# Editing a nanobody against a Bdellovibrionales PilZ domain protein

The target was a PilZ domain-containing protein from unclassified Bdellovibrionales, or possibly one domain of it: MTKGTATERRRAKRRPILDTFSIFVVVPRKGVHRLQICDLSDEGIGFELDTEGESYADFNVNTGDNLDVRLYLNQSLYLPLSVEIARLDDRGGVRRVGASFSDKNGQSYRAFSSFLKMLDGIVDVVQIEQQPVV

The starting nanobody, numbered sequentially along its chain: QVQLVESGGGLVQPGGSLRLSCAASRSMSEILSMGWYRQAPGKERESVASHWNDGDTYYADSVKGRFTISRDNAKNTVYLQMNSLKPEDTAVYYCTTLLFSPRGASWGQGTQVTVSS

Folding the sequences together gives this model.
Amino acid sequence: MTKGTATERRRAKRRPILDTFSIFVVVPRKGVHRLQICDLSDEGIGFELDTEGESYADFNVNTGDNLDVRLYLNQSLYLPLSVEIARLDDRGGVRRVGASFSDKNGQSYRAFSSFLKMLDGIVDVVQIEQQPVV
Amino acid sequence: QVQLVESGGGLVQPGGSLRLSCAASRSMSEILSMGWYRQAPGKERESVASHWNDGDTYYADSVKGRFTISRDNAKNTVYLQMNSLKPEDTAVYYCTTLLFSPRGASWGQGTQVTVSS
Repeated sequence: MTKGTATERRRAKRRPILDTFSIFVVVPRKGVHRLQICDLSDEGIGFELDTEGESYADFNVNTGDNLDVRLYLNQSLYLPLSVEIARLDDRGGVRRVGASFSDKNGQSYRAFSSFLKMLDGIVDVVQIEQQPVV
Repeated sequence: QVQLVESGGGLVQPGGSLRLSCAASRSMSEILSMGWYRQAPGKERESVASHWNDGDTYYADSVKGRFTISRDNAKNTVYLQMNSLKPEDTAVYYCTTLLFSPRGASWGQGTQVTVSS
């Protein structure tokens, strides 16, 4: 089994950080479910239906669909981003989605790119402490 | 942590109307969106409509033009006005919310809507 690349290790470290800061994606046209971010890059977002997905059909999309997503940074702030669905993986009752940014010329994408750079800087140095057991 | 109280379901003839209500136990400041899903027998659950805290609304294509979602902020309540009902609208309707919490949404117990042909 191959050890993860630097990109794969960075992705694995991003998820706990995004969860800690309550950063998530929604696709309002497809429902109210929070989508868990599996990876972020300059090219796109990988995500899956969060913990409420007993059926992958709850997030019904097709390859080639263009969707507007909201990347929530907190309850008050989100970045509106445009994506095209590039990949679907429907295994074990879980739907994983790979989406590519379809508009990299807007101010929201530029803000996202800056956020990603900041996030990666944090990922490279951050320590994640175990929650106290009470 | 959010309690959702659904009401307004029932039996109605085709072409009739119903209004579903969903009252939340939390202030709207804690809720990013409220919406409705439905599940018919033998079918998968589907999103019907949602109302977001910035005022945006979304509808499934199958109900667009017939259903209207609205919100009363003072009562922390969302309504689904269902007009021109069809037998295909027969389902259990669930209210749900999206909270800021990373652990997802809250769901109501569901209310049955039956459109007899």

All structures and outcomes here were computed rather than measured, with each effect judged by comparing predicted interfaces.

## Around the target's Arg70 and Gln75

Carrying Tyr58→Arg, Thr96→Tyr and Arg103→Thr, the binder in round 1 was predicted to bind far worse than the starting baseline. Its Tyr58, in CDR2, had rested on target Pro28 and Arg29 and hydrogen-bonded to Arg70, while the other edited residues only grazed the target. Another arginine probably sat badly among those positive charges, though the variant could not be placed reliably.

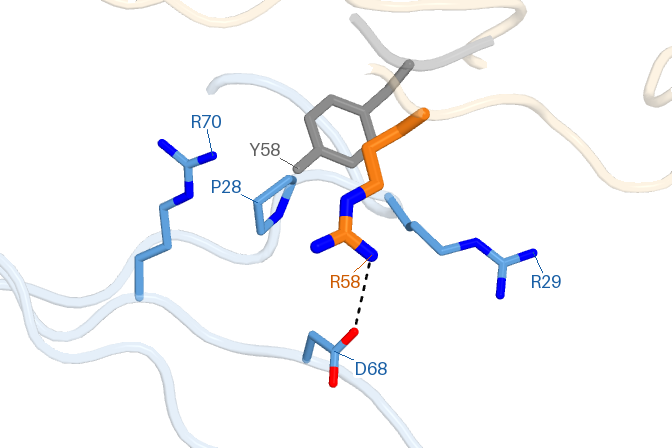
Tyr58→Arg near target Pro28, Arg29 and Arg70, with the old side chain gray, the new one orange and the target blue. Throughout, dashed lines are the polar contacts of just the one model drawn; the discussion ignores those that don't recur across predictions.

With Glu30→Asp, Tyr58→Trp and Leu98→Phe applied in round 2, predicted binding fell sharply, leaving no trustworthy pose. Tryptophan lacks the tyrosine hydroxyl, and phenylalanine may have crowded target Val32 and Arg34, where CDR3's Leu98 had lain.

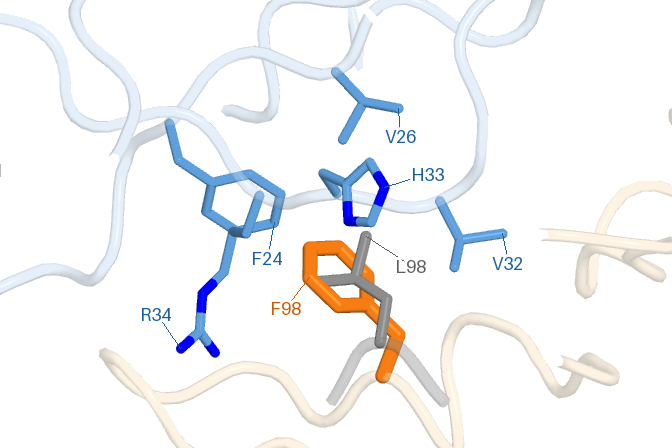
Leu98→Phe beside target Val32, His33 and Arg34.

In round 3, Ile31→Val, Tyr58→Gln, Phe100→Leu and Ser101→Ala pushed modelled binding far downward. The binder gave up aromatic rings at both 58 and 100, the latter having covered target Ser22, Asn74 and Gln75. Lost packing was a plausible cause, but no dependable pose emerged to check it.

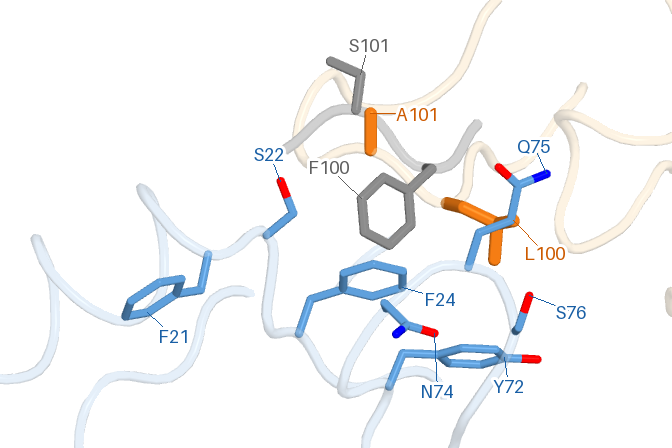
Phe100→Leu and Ser101→Ala, overlaid on the baseline pose, near target Ser22, Asn74 and Gln75.

Carrying Glu30→Phe, Leu32→Val, Ser50→Arg and Asp56→Gln, the round 4 binder was severely impaired in predicted binding, its placement uncertain. CDR1's Leu32 had nestled against target Phe24, Tyr72 and Gln75, which valine might struggle to reach. The glutamine also removed the charge behind Asp56's salt bridge to target Arg70.

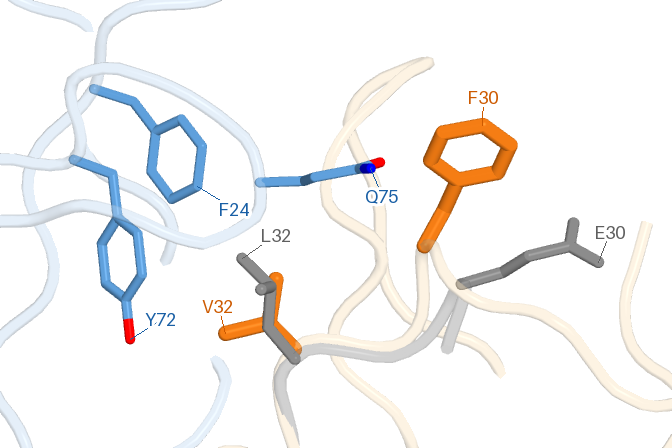
Leu32→Val and Glu30→Phe near target Phe24, Tyr72 and Gln75.

With Leu32→Phe, Asp56→Asn and Tyr58→Arg applied in round 5, expected binding was greatly reduced. No convincing complex resulted, perhaps because the binder lost an acid and gained a base beside target Arg70. The ring at binder position 32 could not be judged separately.

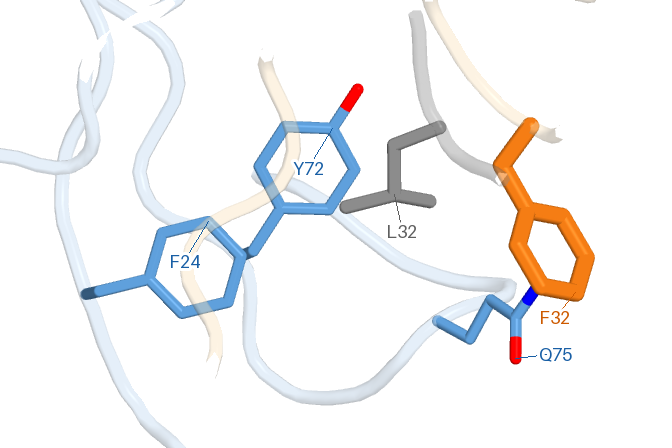
Leu32→Phe, overlaid on the baseline pose, beside target Phe24, Tyr72 and Gln75.

Round 6's Leu32→Pro, Asp56→Leu, Ser101→Ala and Ala105→Gly drove computed binding steeply down, with no settled pose. Proline may have distorted CDR1 at the target's aromatic patch, and leucine could not replace a salt bridge to target Arg70.

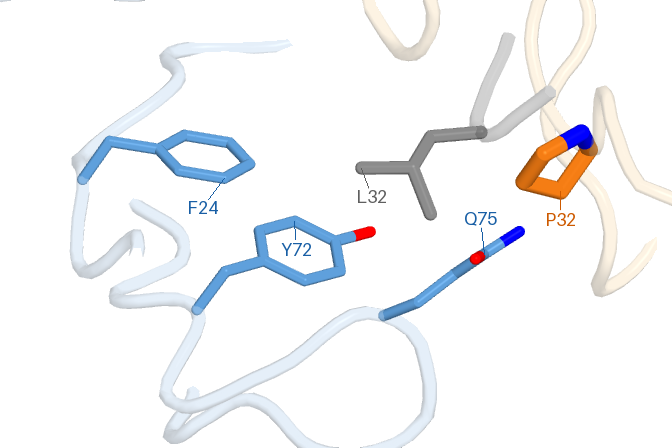
Leu32→Pro, overlaid on the baseline pose, beside target Phe24, Tyr72 and Gln75.

Carrying Trp52→Tyr, Tyr58→Lys and Pro102→Arg, the round 7 binder was predicted to be far weaker than the baseline. Its Trp52 had spanned target Val26, Pro28 and Arg70. A smaller ring might cover these less well, and lysine brought positive charge toward the target's arginines, but the new geometry remained unresolved.

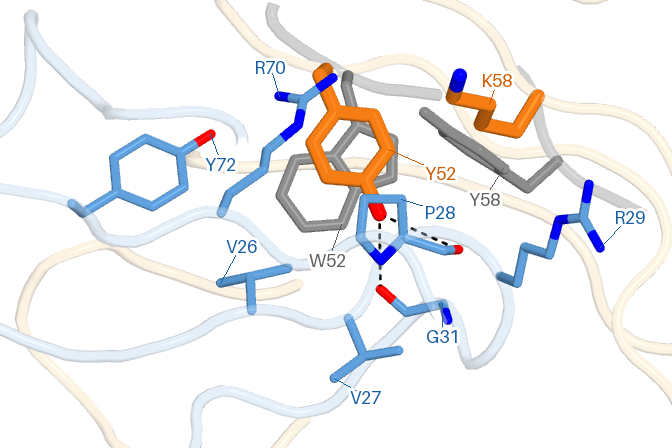
Trp52→Tyr and Tyr58→Lys near target Val26, Pro28, Arg29 and Arg70.

With Asp54→Ser, Tyr58→Phe and Phe100→Tyr applied in round 8, modelled binding was reduced and the pose was again unreliable. The binder's Asp54 had formed a salt bridge with target Arg70 and a hydrogen bond with Tyr78. Removing that carboxylate along with the Tyr58 hydroxyl probably left the target's arginine short of partners.

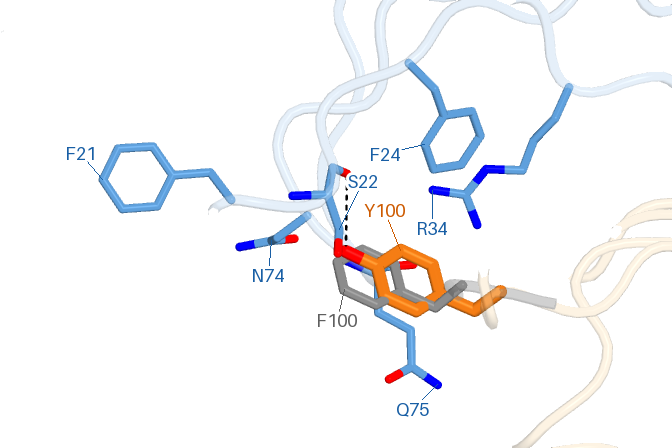
Phe100→Tyr near target Ser22, Asn74 and Gln75.

## The target's Val32 loop and neighbouring strands

In round 9, Ser29→Ile, Ser33→Phe and Pro102→Val pushed predicted binding downward. The new Phe33 reached target Val32, but binder Leu98 lost its hold there, and framework Tyr37 lost its hydrogen bond to target His33, suggesting crowding. The backbone hydrogen bond between binder position 29 and target Gln75 also disappeared.

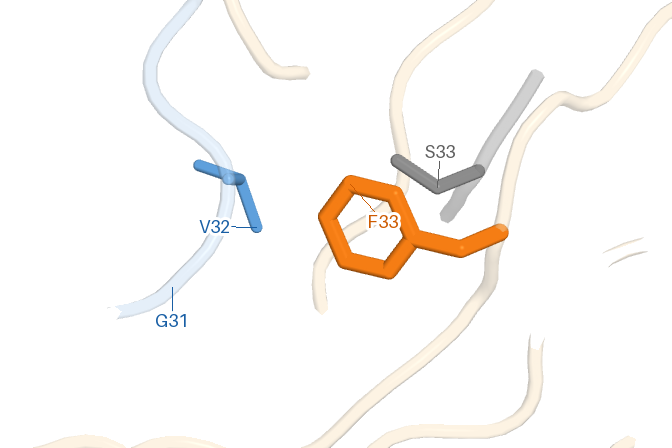
Ser33→Phe beside target Gly31 and Val32.

Carrying Ser33→Val, Trp52→Gln and Pro102→Lys, the round 10 binder was essentially unchanged in predicted binding, so the starting design remained the baseline. Val33 met target Val32 and Lys102 made a backbone hydrogen bond with target Arg34, but Gln52 no longer covered target Val26. Binder Ser50 gained a hydrogen bond to the target backbone at Pro28, while binder Tyr37 lost its own at Val32. Gains and losses apparently cancelled.

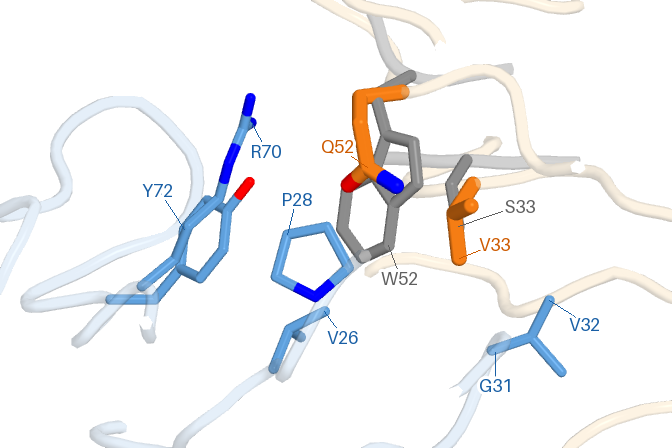
Trp52→Gln and Ser33→Val near target Val26, Pro28, Val32 and Arg70.

With Trp52→Phe, Phe100→Trp, Pro102→Gly and Gly104→Arg applied in round 11, predicted binding was enhanced, and this design became the baseline. Phe52 preserved the packing against target Val26, Pro28 and Arg70. Trp100 lay against target Tyr72 and Gln75 and made a backbone hydrogen bond with Arg34. Where glycine had made no lasting contact, Arg104 leaned on target Glu52 and formed a salt bridge with it. Binder Ser50 and Tyr37 changed as in round 10. The wider reach of CDR3 seemed the likeliest benefit, although no edit was tested alone.

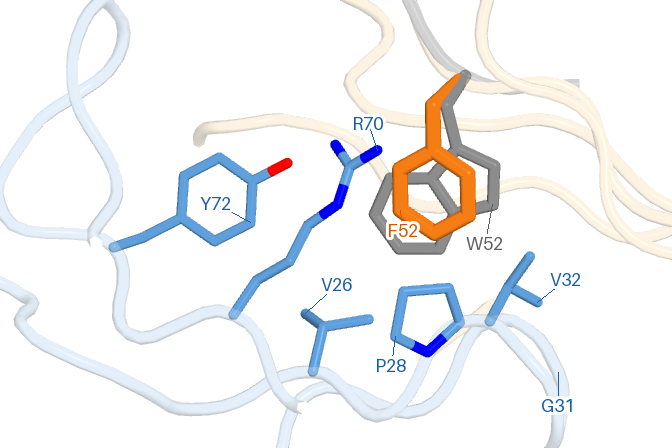
Trp52→Phe near target Val26, Pro28 and Arg70.

In round 12, Leu32→Met, Ser33→Ile and Gly102→Ala pushed computed binding upward, and all were carried into the new baseline. The longer, flexible Met32 kept target Phe24 and Tyr72 and also reached Val26. Ile33 settled against target Val32, and Ala102 made a backbone hydrogen bond with target Arg34. Binder Tyr37 recovered its bond to the target backbone as Ser50 lost its own. Fuller coverage of this hydrophobic surface plausibly helped.

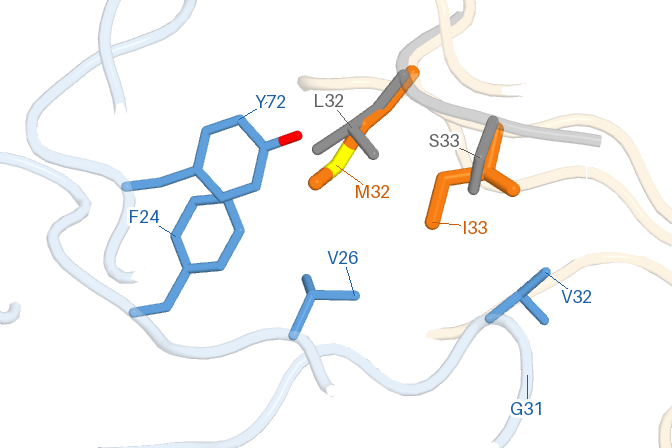
Leu32→Met and Ser33→Ile near target Phe24, Val26, Val32 and Tyr72.

## The charged contacts of CDR2 and CDR3

Carrying Ile33→Leu, Phe52→Ile, Asp54→Glu and Arg104→Asp, the round 13 binder was predicted to fall far below the baseline and had no credible pose. Its Arg104 had paired with target Glu52 and hydrogen-bonded to the backbone of Asp50, so an aspartate was probably repelled. Losing the ring at 52 and lengthening the acid at 54 could also have upset the fit around target Arg70.

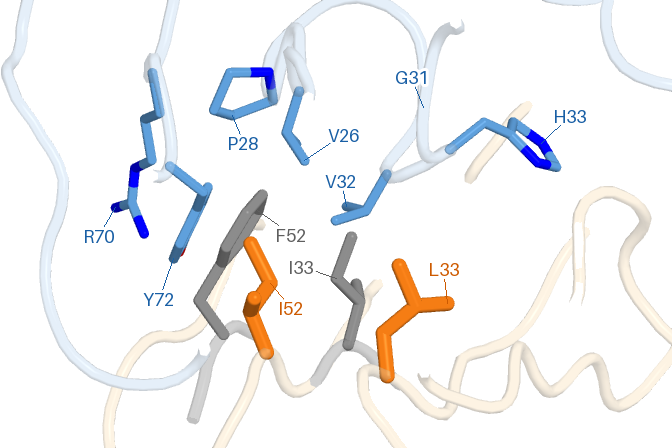
Phe52→Ile and Ile33→Leu near target Val26, Pro28, Val32 and Arg70.

With Asp54→Asn, Ala102→Lys and Arg103→His applied in round 14, expected binding was reduced. Neutral Asn54 only brushed target Arg70 and Tyr78, giving up the salt bridge and hydrogen bond. Lys102 retained the backbone bond with target Arg34 and binder position 103 stayed peripheral, making the missing carboxylate the main suspect.

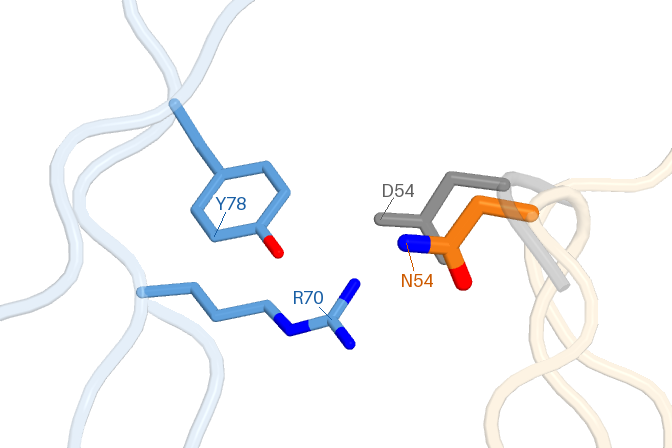
Asp54→Asn beside target Arg70 and Tyr78.

## CDR3 and the framework face

Round 15's Tyr59→Thr, Thr96→Val and Ala105→Phe sent modelled binding sharply downward. The small Ala105 had tucked against target Val32, whereas Phe105 made a backbone hydrogen bond with target Glu54 instead. Framework Tyr37 came away from target Gly31, and framework Glu44 from target Ser55 and Ala57, as though the added bulk had pried that edge open.

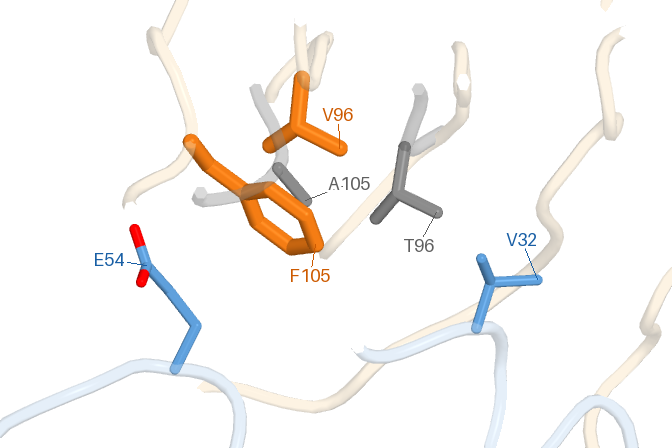
Ala105→Phe and Thr96→Val near target Val32 and Glu54.

Carrying Tyr58→Gln, Trp100→Phe, Arg103→Ser and Arg104→Lys, the round 16 binder was impaired in predicted binding. Gln58 lacked the hydrogen bond to target Arg70, Phe100 held target Gln75 but not Tyr72 or Arg34, and Lys104 made no salt bridge to target Glu52. Positive charge alone apparently could not replace arginine's reach and hydrogen bonding. Elsewhere on the binder, Tyr37 and Thr96 gained contacts while Met32 and Glu44 lost some.

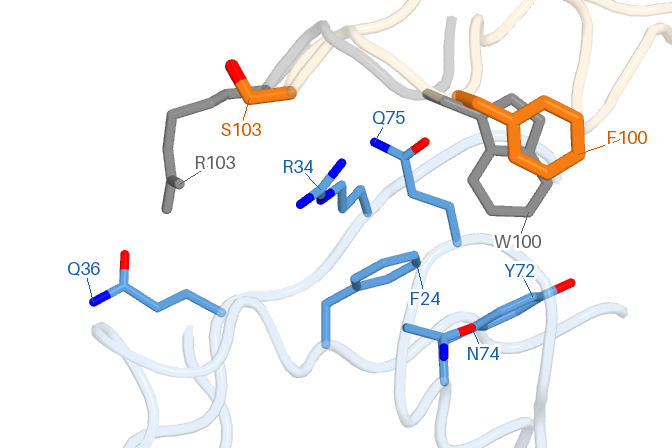
Trp100→Phe and Arg103→Ser near target Arg34, Tyr72 and Gln75.

With Ile33→Tyr, Trp100→His and Arg103→Ser applied in round 17, computed binding was much reduced, and the binder could not be positioned with confidence. Tyrosine may have been too large beside target Val32, while histidine offered less surface to target Tyr72 and Gln75.

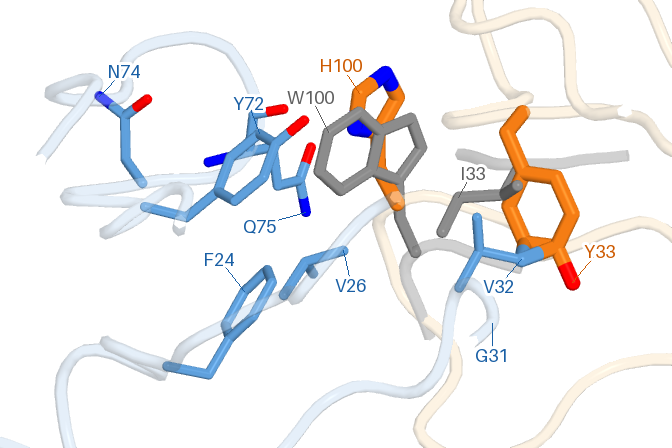
Trp100→His and Ile33→Tyr near target Val32, Tyr72 and Gln75.

In round 18, Ile33→Asp, Phe52→Trp, Trp100→Phe and Ala105→Pro pushed predicted binding far downward. The edited residues kept their partners, apart from Phe100 losing target Tyr72, so their contacts explained little. However, the pose shifted, and binder Tyr37, Glu44 and Tyr58 lost hydrogen bonds to the target. A charged Asp33 against the target's hydrophobic Val32 may have contributed.

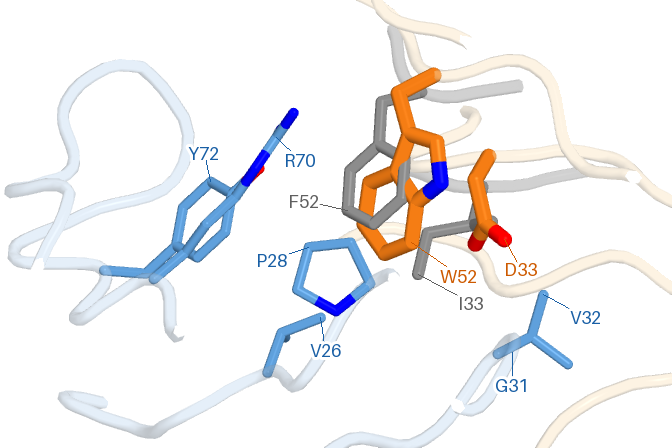
Phe52→Trp and Ile33→Asp near target Val26, Pro28, Val32 and Arg70.

## The whole interface

The best design came from round 12 and carried Leu32→Met, Ser33→Ile, Trp52→Phe, Phe100→Trp, Pro102→Ala and Gly104→Arg. It was predicted to bind far better than the start, with moderate confidence in the modelled interface.

Its sequence: QVQLVESGGGLVQPGGSLRLSCAASRSMSEIMIMGWYRQAPGKERESVASHFNDGDTYYADSVKGRFTISRDNAKNTVYLQMNSLKPEDTAVYYCTTLLWSARRASWGQGTQVTVSS

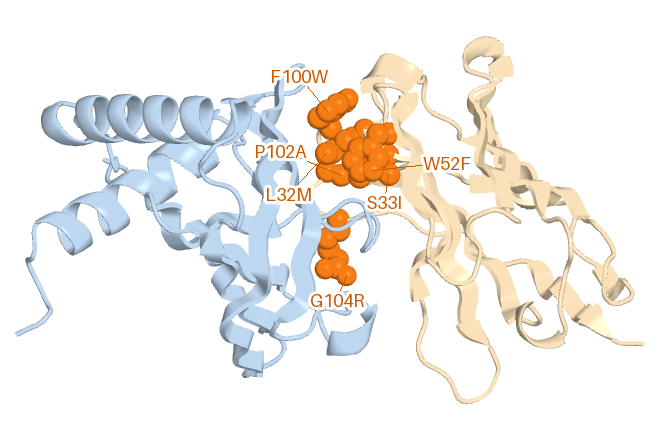
The final complex, with the target pale blue, the binder pale orange and side chains that differ from the start as orange spheres.

Because edits always came in groups, preferences at single positions remained inferences. Around the target's Arg70, the predictions favored a CDR2 with aspartates at 54 and 56, tyrosine at 58 and a ring such as phenylalanine at 52. Across target Phe24, Val26, Val32 and Tyr72, they favored fitted hydrophobic side chains on the binder: Met32, Ile33, Leu98, Trp100 and a small Ala105. Binder positions 100 and 102 added backbone hydrogen bonds with target Arg34.

At the edges, the favored design matched charges, pairing binder Arg104 with target Glu52, binder Arg45 with target Glu54 and Asp58, and binder Asp61 with target Arg29. It also kept framework Tyr37 and Glu44 engaged. The predictions argued against replacing the binder's Tyr58, neutralizing its CDR2 acids, reversing the charge at 104, or putting a bulky ring at 33 or 105 or an acid at 33, beside the target's Val32.